# Side-chain recognition between a minibinder and an Acinetobacter LexA-type protein

The target was a LexA repressor DNA-binding domain-containing protein from Acinetobacter, and the sequence used may represent a single domain of it. Its binding site was a largely helical surface, with nonpolar side chains in the middle and polar and charged ones around them.

Target sequence: MKQHSTVEQFEKMALVLKNSIEKRGKTSISDIQEWIGCNYSKSKRFAFQLREAGYLQSDNARPMGLKPTDKAKQLFWVAI

Starting minibinder, 68 residues: MIEKLKELKRELEEKEPETQEELQDIFDGIFNPDLSTIDFLLQSPEGREVFDMILLYAVFIMIIYFAQ

Predicted structure:
């Protein structure tokens, strides 16, 4: 069953955070595209929404590097 | 509708999209209810709390799913 619900969007965000926490090194928008199967613009929007909410932090590199924040790590700690 | 068209015009003027993908991203942000819902939540402290709770739920479900 194909769904584009708000719940599905949060599931993709959770997957982005899990993979970024497990990844050694920084996460790129291209990594996120591979993980959630979205185009560049949509993947970038997911990344920026997570950054605005305090779960990702970005650097000034080109391409931009993303890392999980302590808030993101605590989220997974609480869920366990 | 008229307020959404005004927003679209403003975004087109500010972001100056040059590719079809950039234009589609702006259009989706204004007219796609899934993405607009998330943006709406993040604009207030109360919505931020709802965002955090839903994300925690999604993480919890993901962990349970992979634990089986």
């Amino acid at each position: 069953m194909k769904q584009h619900s708000t719940v599905e969007q949060f599931e993709k965000m959770a997957l982005v955070l899990k993979n970024s926490i497990e990844k050694r090194g920084k996460t790129s928008i291209s990594d996120i595209q591979e993980w959630i199967g979205c185009n560049y613009s949509k993947s970038k929007r997911f990344a920026f929404q997570l950054r605005e909410a305090g779960y990702l932090q970005s650097d000034n590199a080109r391409p931009m590097g993303l890392k999980p924040t302590d808030k993101a790590k605590q989220l997974f700690w609480v869920a366990i | 509708m008229i307020e959404k068209l005004k927003e679209l015009k403003r975004e087109l003027e500010e972001k100056e999209p040059e590719t079809q993908e950039e234009l589609q991203d702006i259009f989706d942000g204004i007219f796609n209810p899934d993405l607009s819902t998330i943006d709406f939540l993040l604009q207030s402290p109360e919505g931020r709390e709802v965002f955090d709770m839903i994300l925690l739920y999604a993480v919890f479900i993901m962990i349970i799913y992979f634990a089986q």

All structures and effects on binding described here were computed by a predictive model, and none was measured in a laboratory.

At the start, the binder's fourth helix lay across target Phe10, Met13, Ala14, Tyr55 and Leu75, while its third helix reached target Gln9, Arg45 and Gln49. Each candidate was made from the working design, meaning the best variant so far, and was compared with it.

## Along the binder's fourth helix

The change F60R was predicted to be highly beneficial, and it entered the working design. Binder Phe60 had only grazed target Ala79, whereas arginine rested against it, displacing binder Ile63 from that role. Farther away, binder Gln20 and Leu23 met target Val7, and Gln20 hydrogen-bonded to target Glu11. Arginine may suit this edge better than an aromatic ring, although the local contact hardly explains so large a gain.

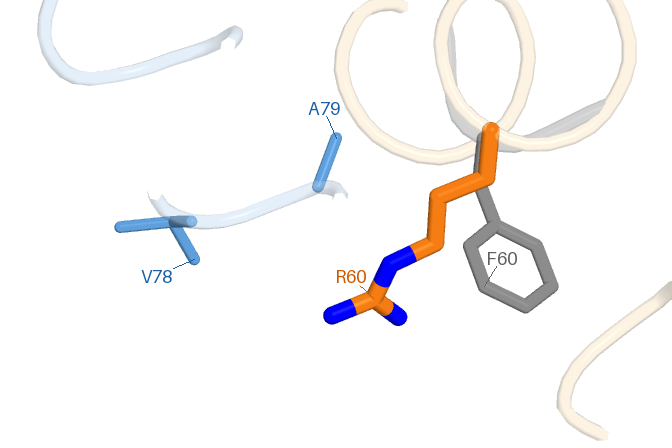
F60R beside target Val78 and Ala79, with the old side chain in gray, the new one in orange and target residues in blue. These views use one predicted model apiece and draw its polar contacts as dashes; the text goes by what most predictions agree on, which may be fewer bonds.

Together, L42F, D52S and I54H were predicted to impair binding and were not kept. Binder Ser52 preserved the hydrogen bond to target Tyr55 but lacked aspartate's salt bridge to target Lys71. Binder Phe42 and His54 retained their predecessors' partners, while contacts elsewhere with target Ser5, Gln49 and Glu52 were lost. The missing charge or the polar histidine against target Phe10 could have been responsible.

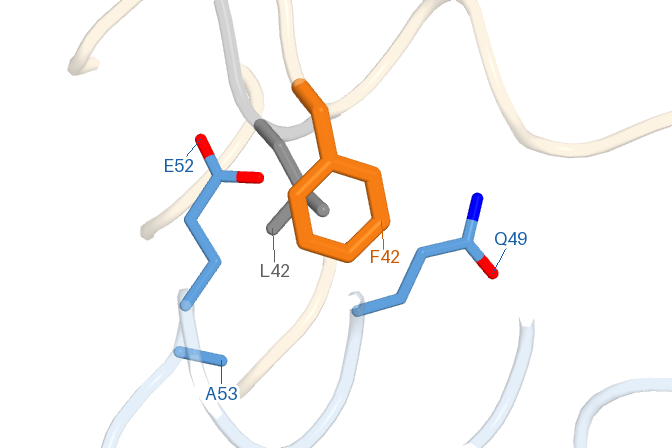
L42F with target Gln49, Glu52 and Ala53.

F66E was predicted to improve binding and was carried forward. Like the phenylalanine before it, binder Glu66 lay against target Lys18, but its carboxylate also formed a salt bridge there. The backbone of binder Leu35 gained a hydrogen bond to target Thr6, while binder Asp39 lost its salt bridge to target Arg45. An acidic group was plausibly a better neighbour for the lysine.

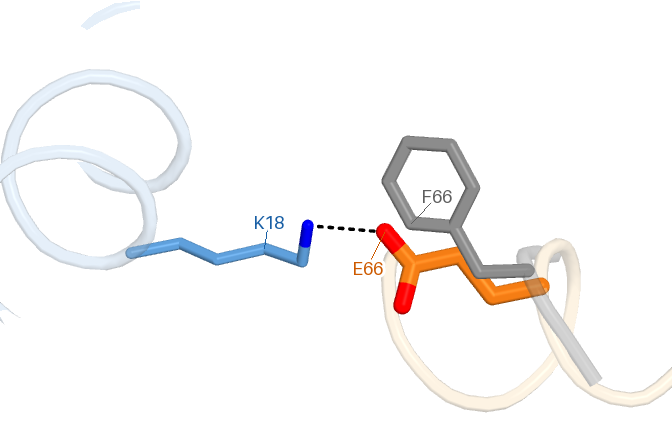
F66E next to target Lys18.

The pair F51L and A58K was predicted to be strongly deleterious and was set aside. Binder Phe51 had spanned target Phe10, Met13, Ala53 and Tyr55, of which leucine reached only Phe10. Binder Lys58, replacing a small alanine against that ring, extended to target Val7 and formed a salt bridge with Glu11, but binder Gln20 lost its hold on that glutamate. Reduced packing, crowding by lysine or both may have outweighed the new ion pair.

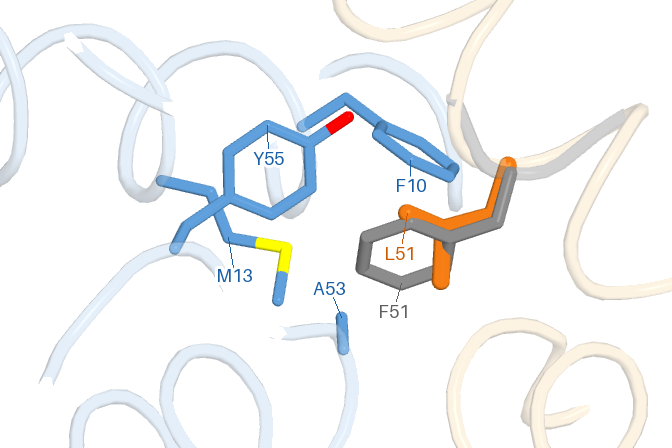
F51L among target Phe10, Met13, Ala53 and Tyr55.

E66D was predicted to be neutral, so glutamate stayed. The shorter aspartate only brushed target Lys18 and made no salt bridge. This suggests that the earlier gain at binder position 66 owed more to nearby negative charge, or to removing phenylalanine, than to one precise ion pair.

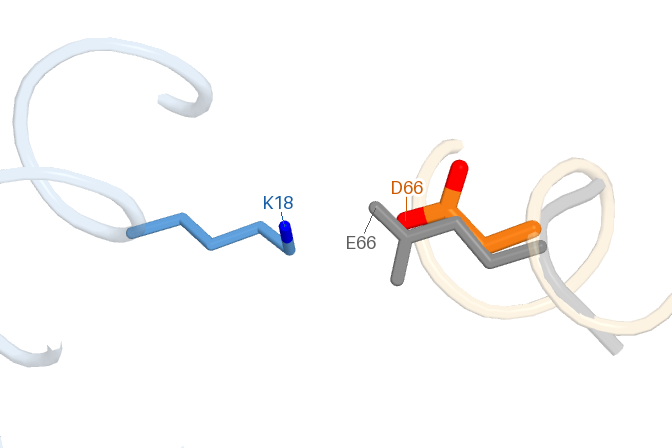
E66D next to target Lys18.

## Around the target's N-terminal helix

A candidate combining Q20P, R48F and Y65K was predicted to be helpful and became the working design. Binder Pro20 stayed against target Glu11 but gave up glutamine's hydrogen bond to it and the contact with target Val7. Binder Lys65 formed a salt bridge with Glu11, where tyrosine had lacked a steady partner. Binder Phe48 exchanged arginine's polar bonds with target Glu52 for packing against Glu52 and Ala53. The credit could not be divided among these changes.

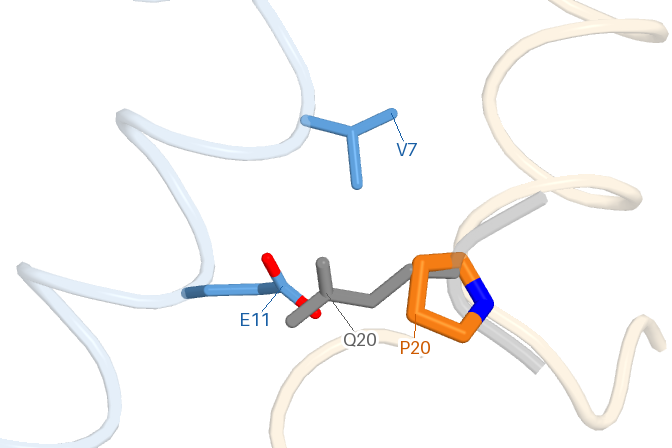
Q20P with target Val7 and Glu11.

F27I with T37F was predicted to improve binding, and both were retained. Binder Phe37 gave up threonine's hydrogen bond to target Arg45 and covered target Thr6, which binder position 27 now touched only lightly. The backbone of binder Leu35 took up a hydrogen bond to Arg45, while binder Ser36 lost its bonds to target Gln3 and Gln9. In effect, an aromatic contact passed from one binder helix to another, though neither change was tested alone.

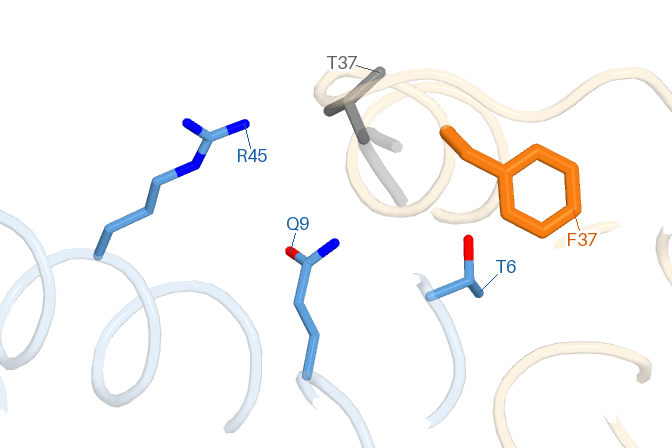
T37F near target Thr6, Gln9 and Arg45.

The combination of F51M, I54R and I63V was predicted to be very harmful and was dropped. Binder Met51 kept most of phenylalanine's partners but missed target Tyr55, and binder Val63 lost a faint contact with the target's C-terminus. Binder Arg54 hydrogen-bonded to target Thr6 but placed a charged side chain against Phe10, and the binder's second helix let go of target Val7. Disruption of the nonpolar centre was a likely cause.

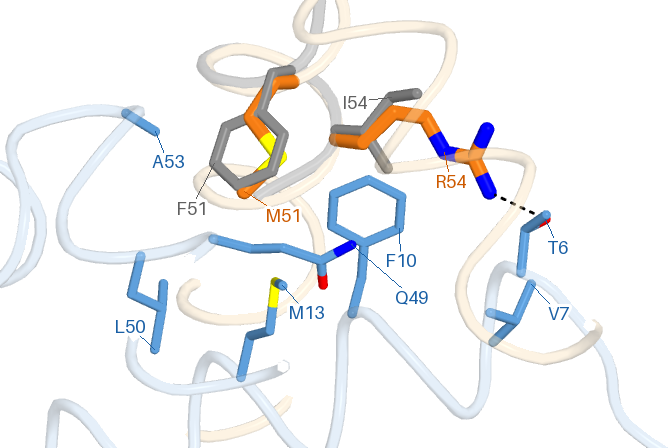
F51M and I54R with target residues including Thr6, Phe10, Met13 and Ala53.

D25E, I27L and K65R were jointly predicted to impair binding severely, leaving the working design as it was. Binder position 25 had no stable target contact with either acid, and binder Leu27 settled against target Thr6. Binder Arg65 failed to keep lysine's salt bridge to target Glu11. That was the most visible loss, though not a proven cause, and it showed that conserving a charge need not conserve its interaction.

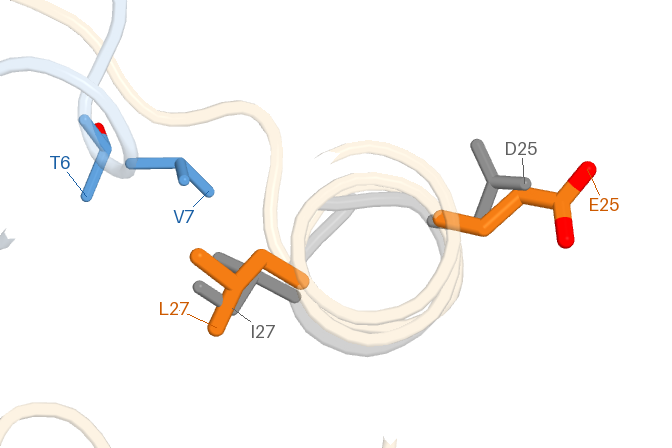
I27L and D25E, shown with target Thr6 and Val7.

## The binder's third helix and the loop before it

L41I was predicted to be harmless but offered no advantage and was not adopted. Both isomers made only glancing contact with target Phe10, so moving the side-chain branch probably mattered little to the interface.

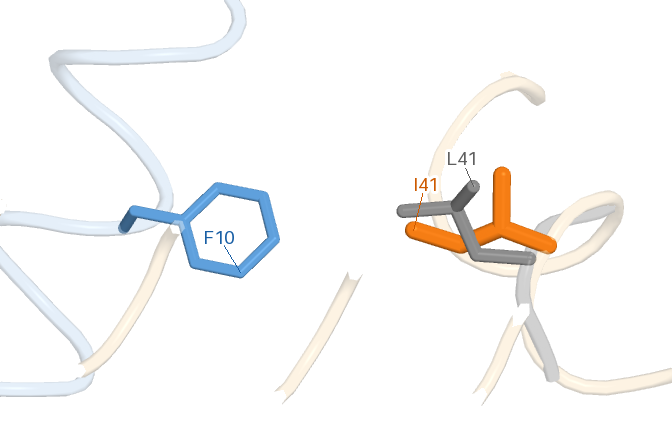
L41I near target Phe10.

The predicted effect of I38P with M62L was neutral, and neither was carried forward. Binder Pro38 kept target Gln9 and Phe10 as partners and traded Gln49 for Met13. Binder Leu62 held target Ala14, Leu15 and Lys18 but fell short of Phe76, which methionine had reached. New contacts from the binder's loop to target Thr6 and Gln9 may have offset that loss.

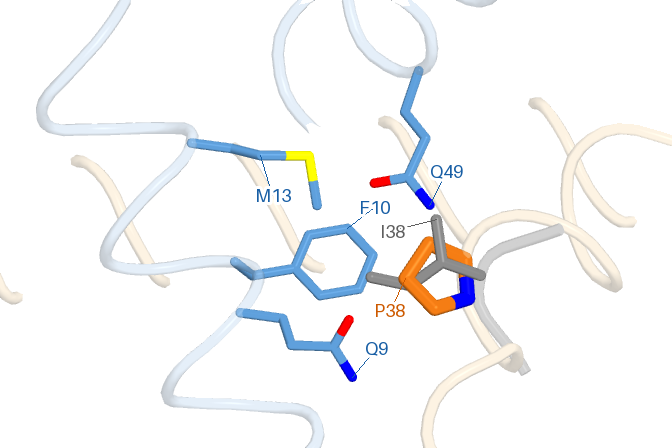
I38P among target Gln9, Phe10, Met13 and Gln49.

L35V was predicted to be neutral, and leucine remained. Either binder residue leaned on target Gln3 and hydrogen-bonded to target Arg45 through its backbone. A main-chain bond needs no particular side chain, which may explain the tolerance.

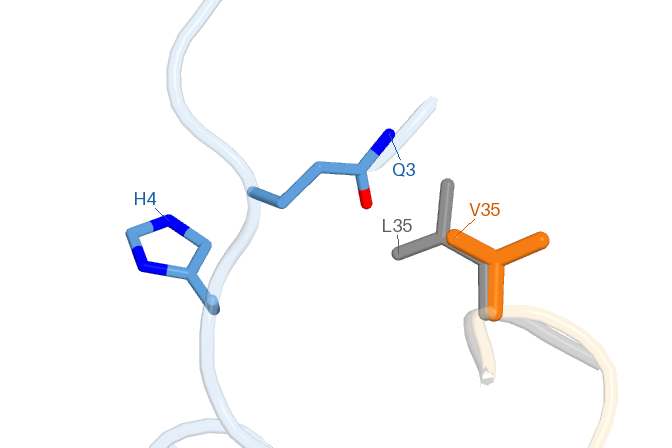
L35V beside target Gln3 and His4.

A candidate carrying L35E, L41A and L55P was predicted to be highly deleterious and was discarded. It could not be placed reliably on the target, so its contacts were unknown. Binder Leu55 had nestled among target Phe10, Met13, Ala14, Tyr55 and Leu75. Proline there would be expected to remove packing and disturb the fourth helix, since it cannot donate a backbone hydrogen bond. The other changes may also have contributed.

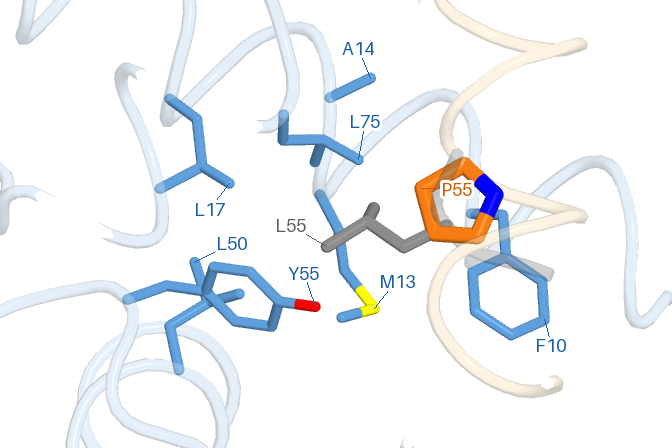
L55P with target residues including Phe10, Met13, Ala14, Tyr55 and Leu75.

## The nonpolar face and its borders

F48I with L56Y was predicted to leave binding about the same, and the working design stood. Binder Ile48 lost phenylalanine's packing against target Glu52 and Ala53, while binder Tyr56 added target Val78 to leucine's partners, Leu75 and Ala79. The effects may have cancelled, or both may have been small.

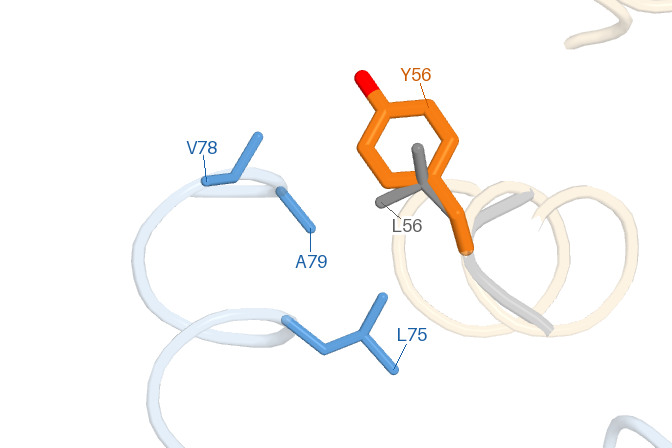
L56Y beside target Leu75, Val78 and Ala79.

D52E was predicted to be harmless, without a gain that would displace aspartate. The binder's new glutamate kept the salt bridge to target Lys71 but lost the hydrogen bond to target Tyr55. Serine had done the reverse in a poorer candidate, hinting that charge mattered more here, although that candidate had carried other changes.

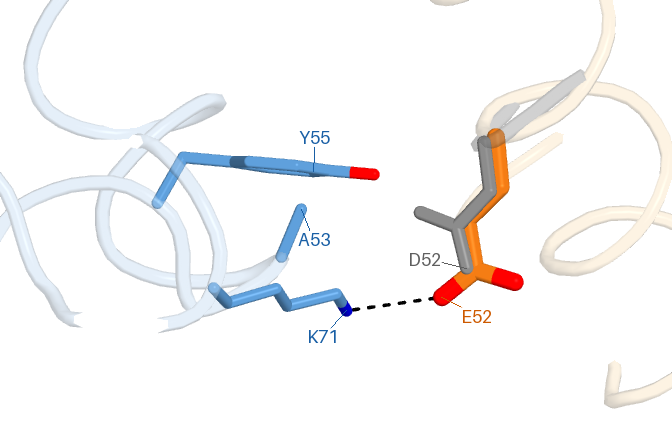
D52E with target Ala53, Tyr55 and Lys71.

L23I and I38E together were predicted to be harmful and were not retained. Binder position 23 still touched target Val7. Binder Glu38 stayed against target Gln9 and Phe10 but lost Gln49, and the backbone bond from binder Leu35 to target Arg45 disappeared. The cost of holding a carboxylate beside a nonpolar ring may have exceeded the value of contacts gained elsewhere.

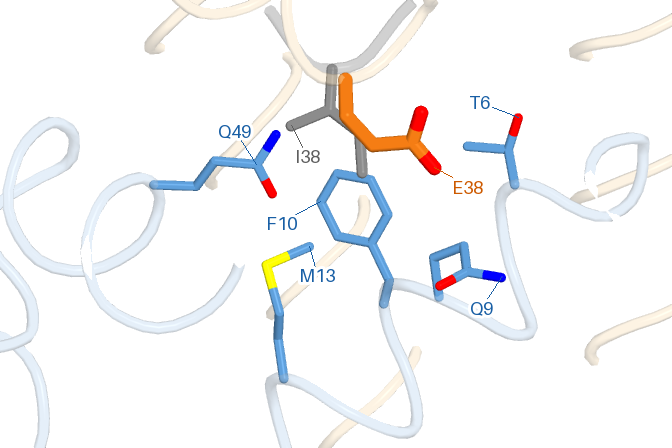
I38E among target Thr6, Gln9, Phe10, Met13 and Gln49.

On its own, I38P was predicted to be neutral, so isoleucine stayed. Proline again exchanged target Gln49 for Met13, and the backbone of binder Leu35 bonded to target Gln9. Position 38 lay near the start of the binder's third helix, where proline is generally easier to accommodate, and its ring presumably preserved a nonpolar surface for target Phe10.

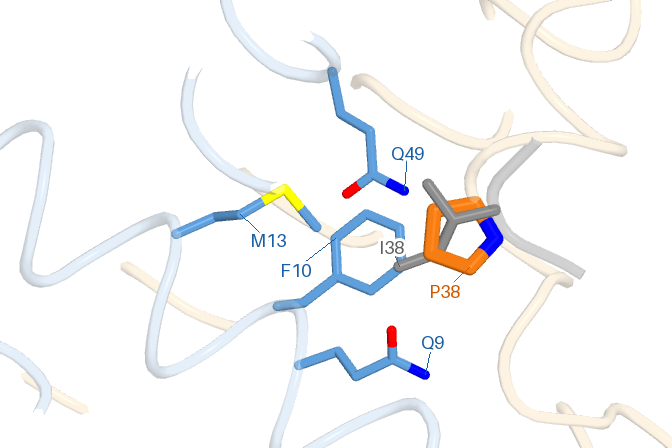
I38P with target Gln9, Phe10, Met13 and Gln49.

I27E with L55V was predicted to impair binding greatly and was rejected. Binder Val55 still met target Phe10 and Tyr55 but no longer reached Met13, Ala14 or Leu75. Binder Glu27 had no lasting target contact, and hydrogen bonds to target Val7 and Arg45 were lost elsewhere. Valine is shorter than leucine and less suited to a helix, so it probably filled the centre poorly, though its effect was not isolated.

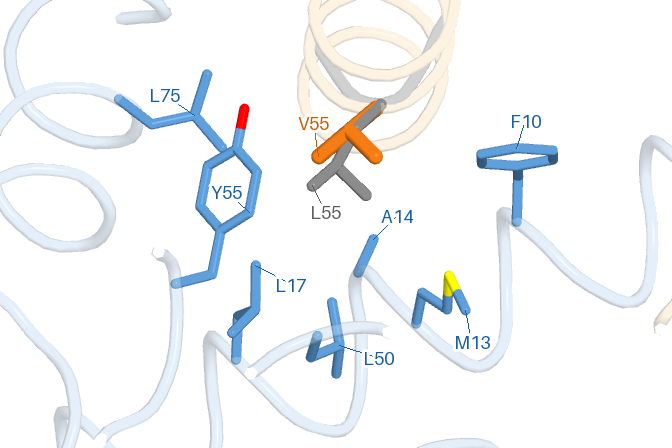
L55V with target residues including Phe10, Met13, Ala14, Tyr55 and Leu75.

The single change I54E was predicted to be strongly deleterious and was not kept. Glutamate still touched target Phe10, as isoleucine had, but the binder shifted on the target. Shielding a charge from water beside that ring was probably costly. Histidine and arginine at binder position 54 had also appeared in poorer candidates, consistent with a need for a nonpolar side chain.

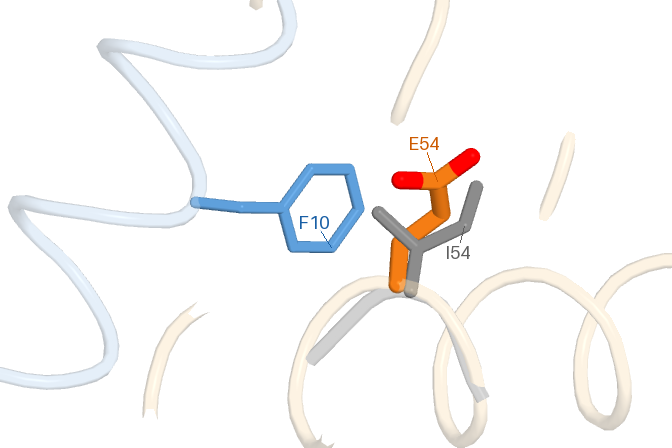
I54E beside target Phe10.

## The interface as a whole

The best design overall carried Q20P, F27I, T37F, R48F, F60R, Y65K and F66E. It was predicted to bind far better than the start, and its interface was modelled with confidence.

Final sequence: MIEKLKELKRELEEKEPETPEELQDIIDGIFNPDLSFIDFLLQSPEGFEVFDMILLYAVRIMIIKEAQ

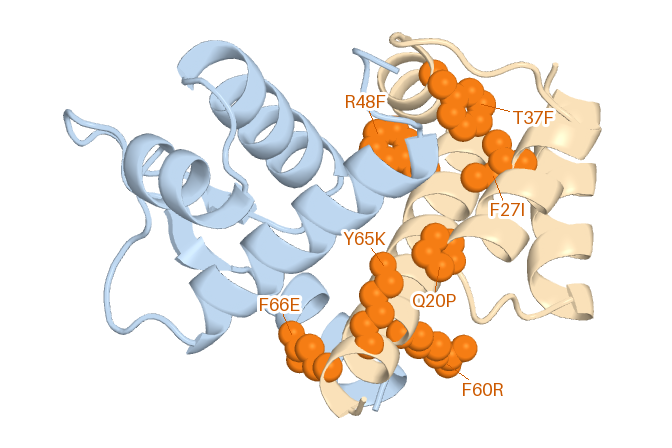
The whole final complex, with the target in pale blue, the binder in pale orange and side chains that differ from the start as orange spheres.

The predictions favored a nonpolar binder surface over target Phe10 and its neighbours, supplied chiefly by binder Phe51, Ile54 and Leu55 and extended by Ala58, Val59 and Met62. The evidence was most direct for Ile54, while the preferences for an aromatic ring at 51, leucine at 55 and a small residue at 58 were inferred from combined changes. Binder position 38 accepted isoleucine or proline, and positions 35, 41 and 62 tolerated similar nonpolar replacements.

Around this centre, the favored designs matched the target's charges, with an acid at binder position 52 for target Lys71, an acid at 66 near target Lys18, and lysine at 65 for target Glu11. They also placed binder Arg60 against target Ala79 and binder Phe37 over target Thr6. The predictions argued against smaller side chains at binder positions 51 and 55, against proline within the fourth helix and, most consistently, against charged side chains pressed onto target Phe10.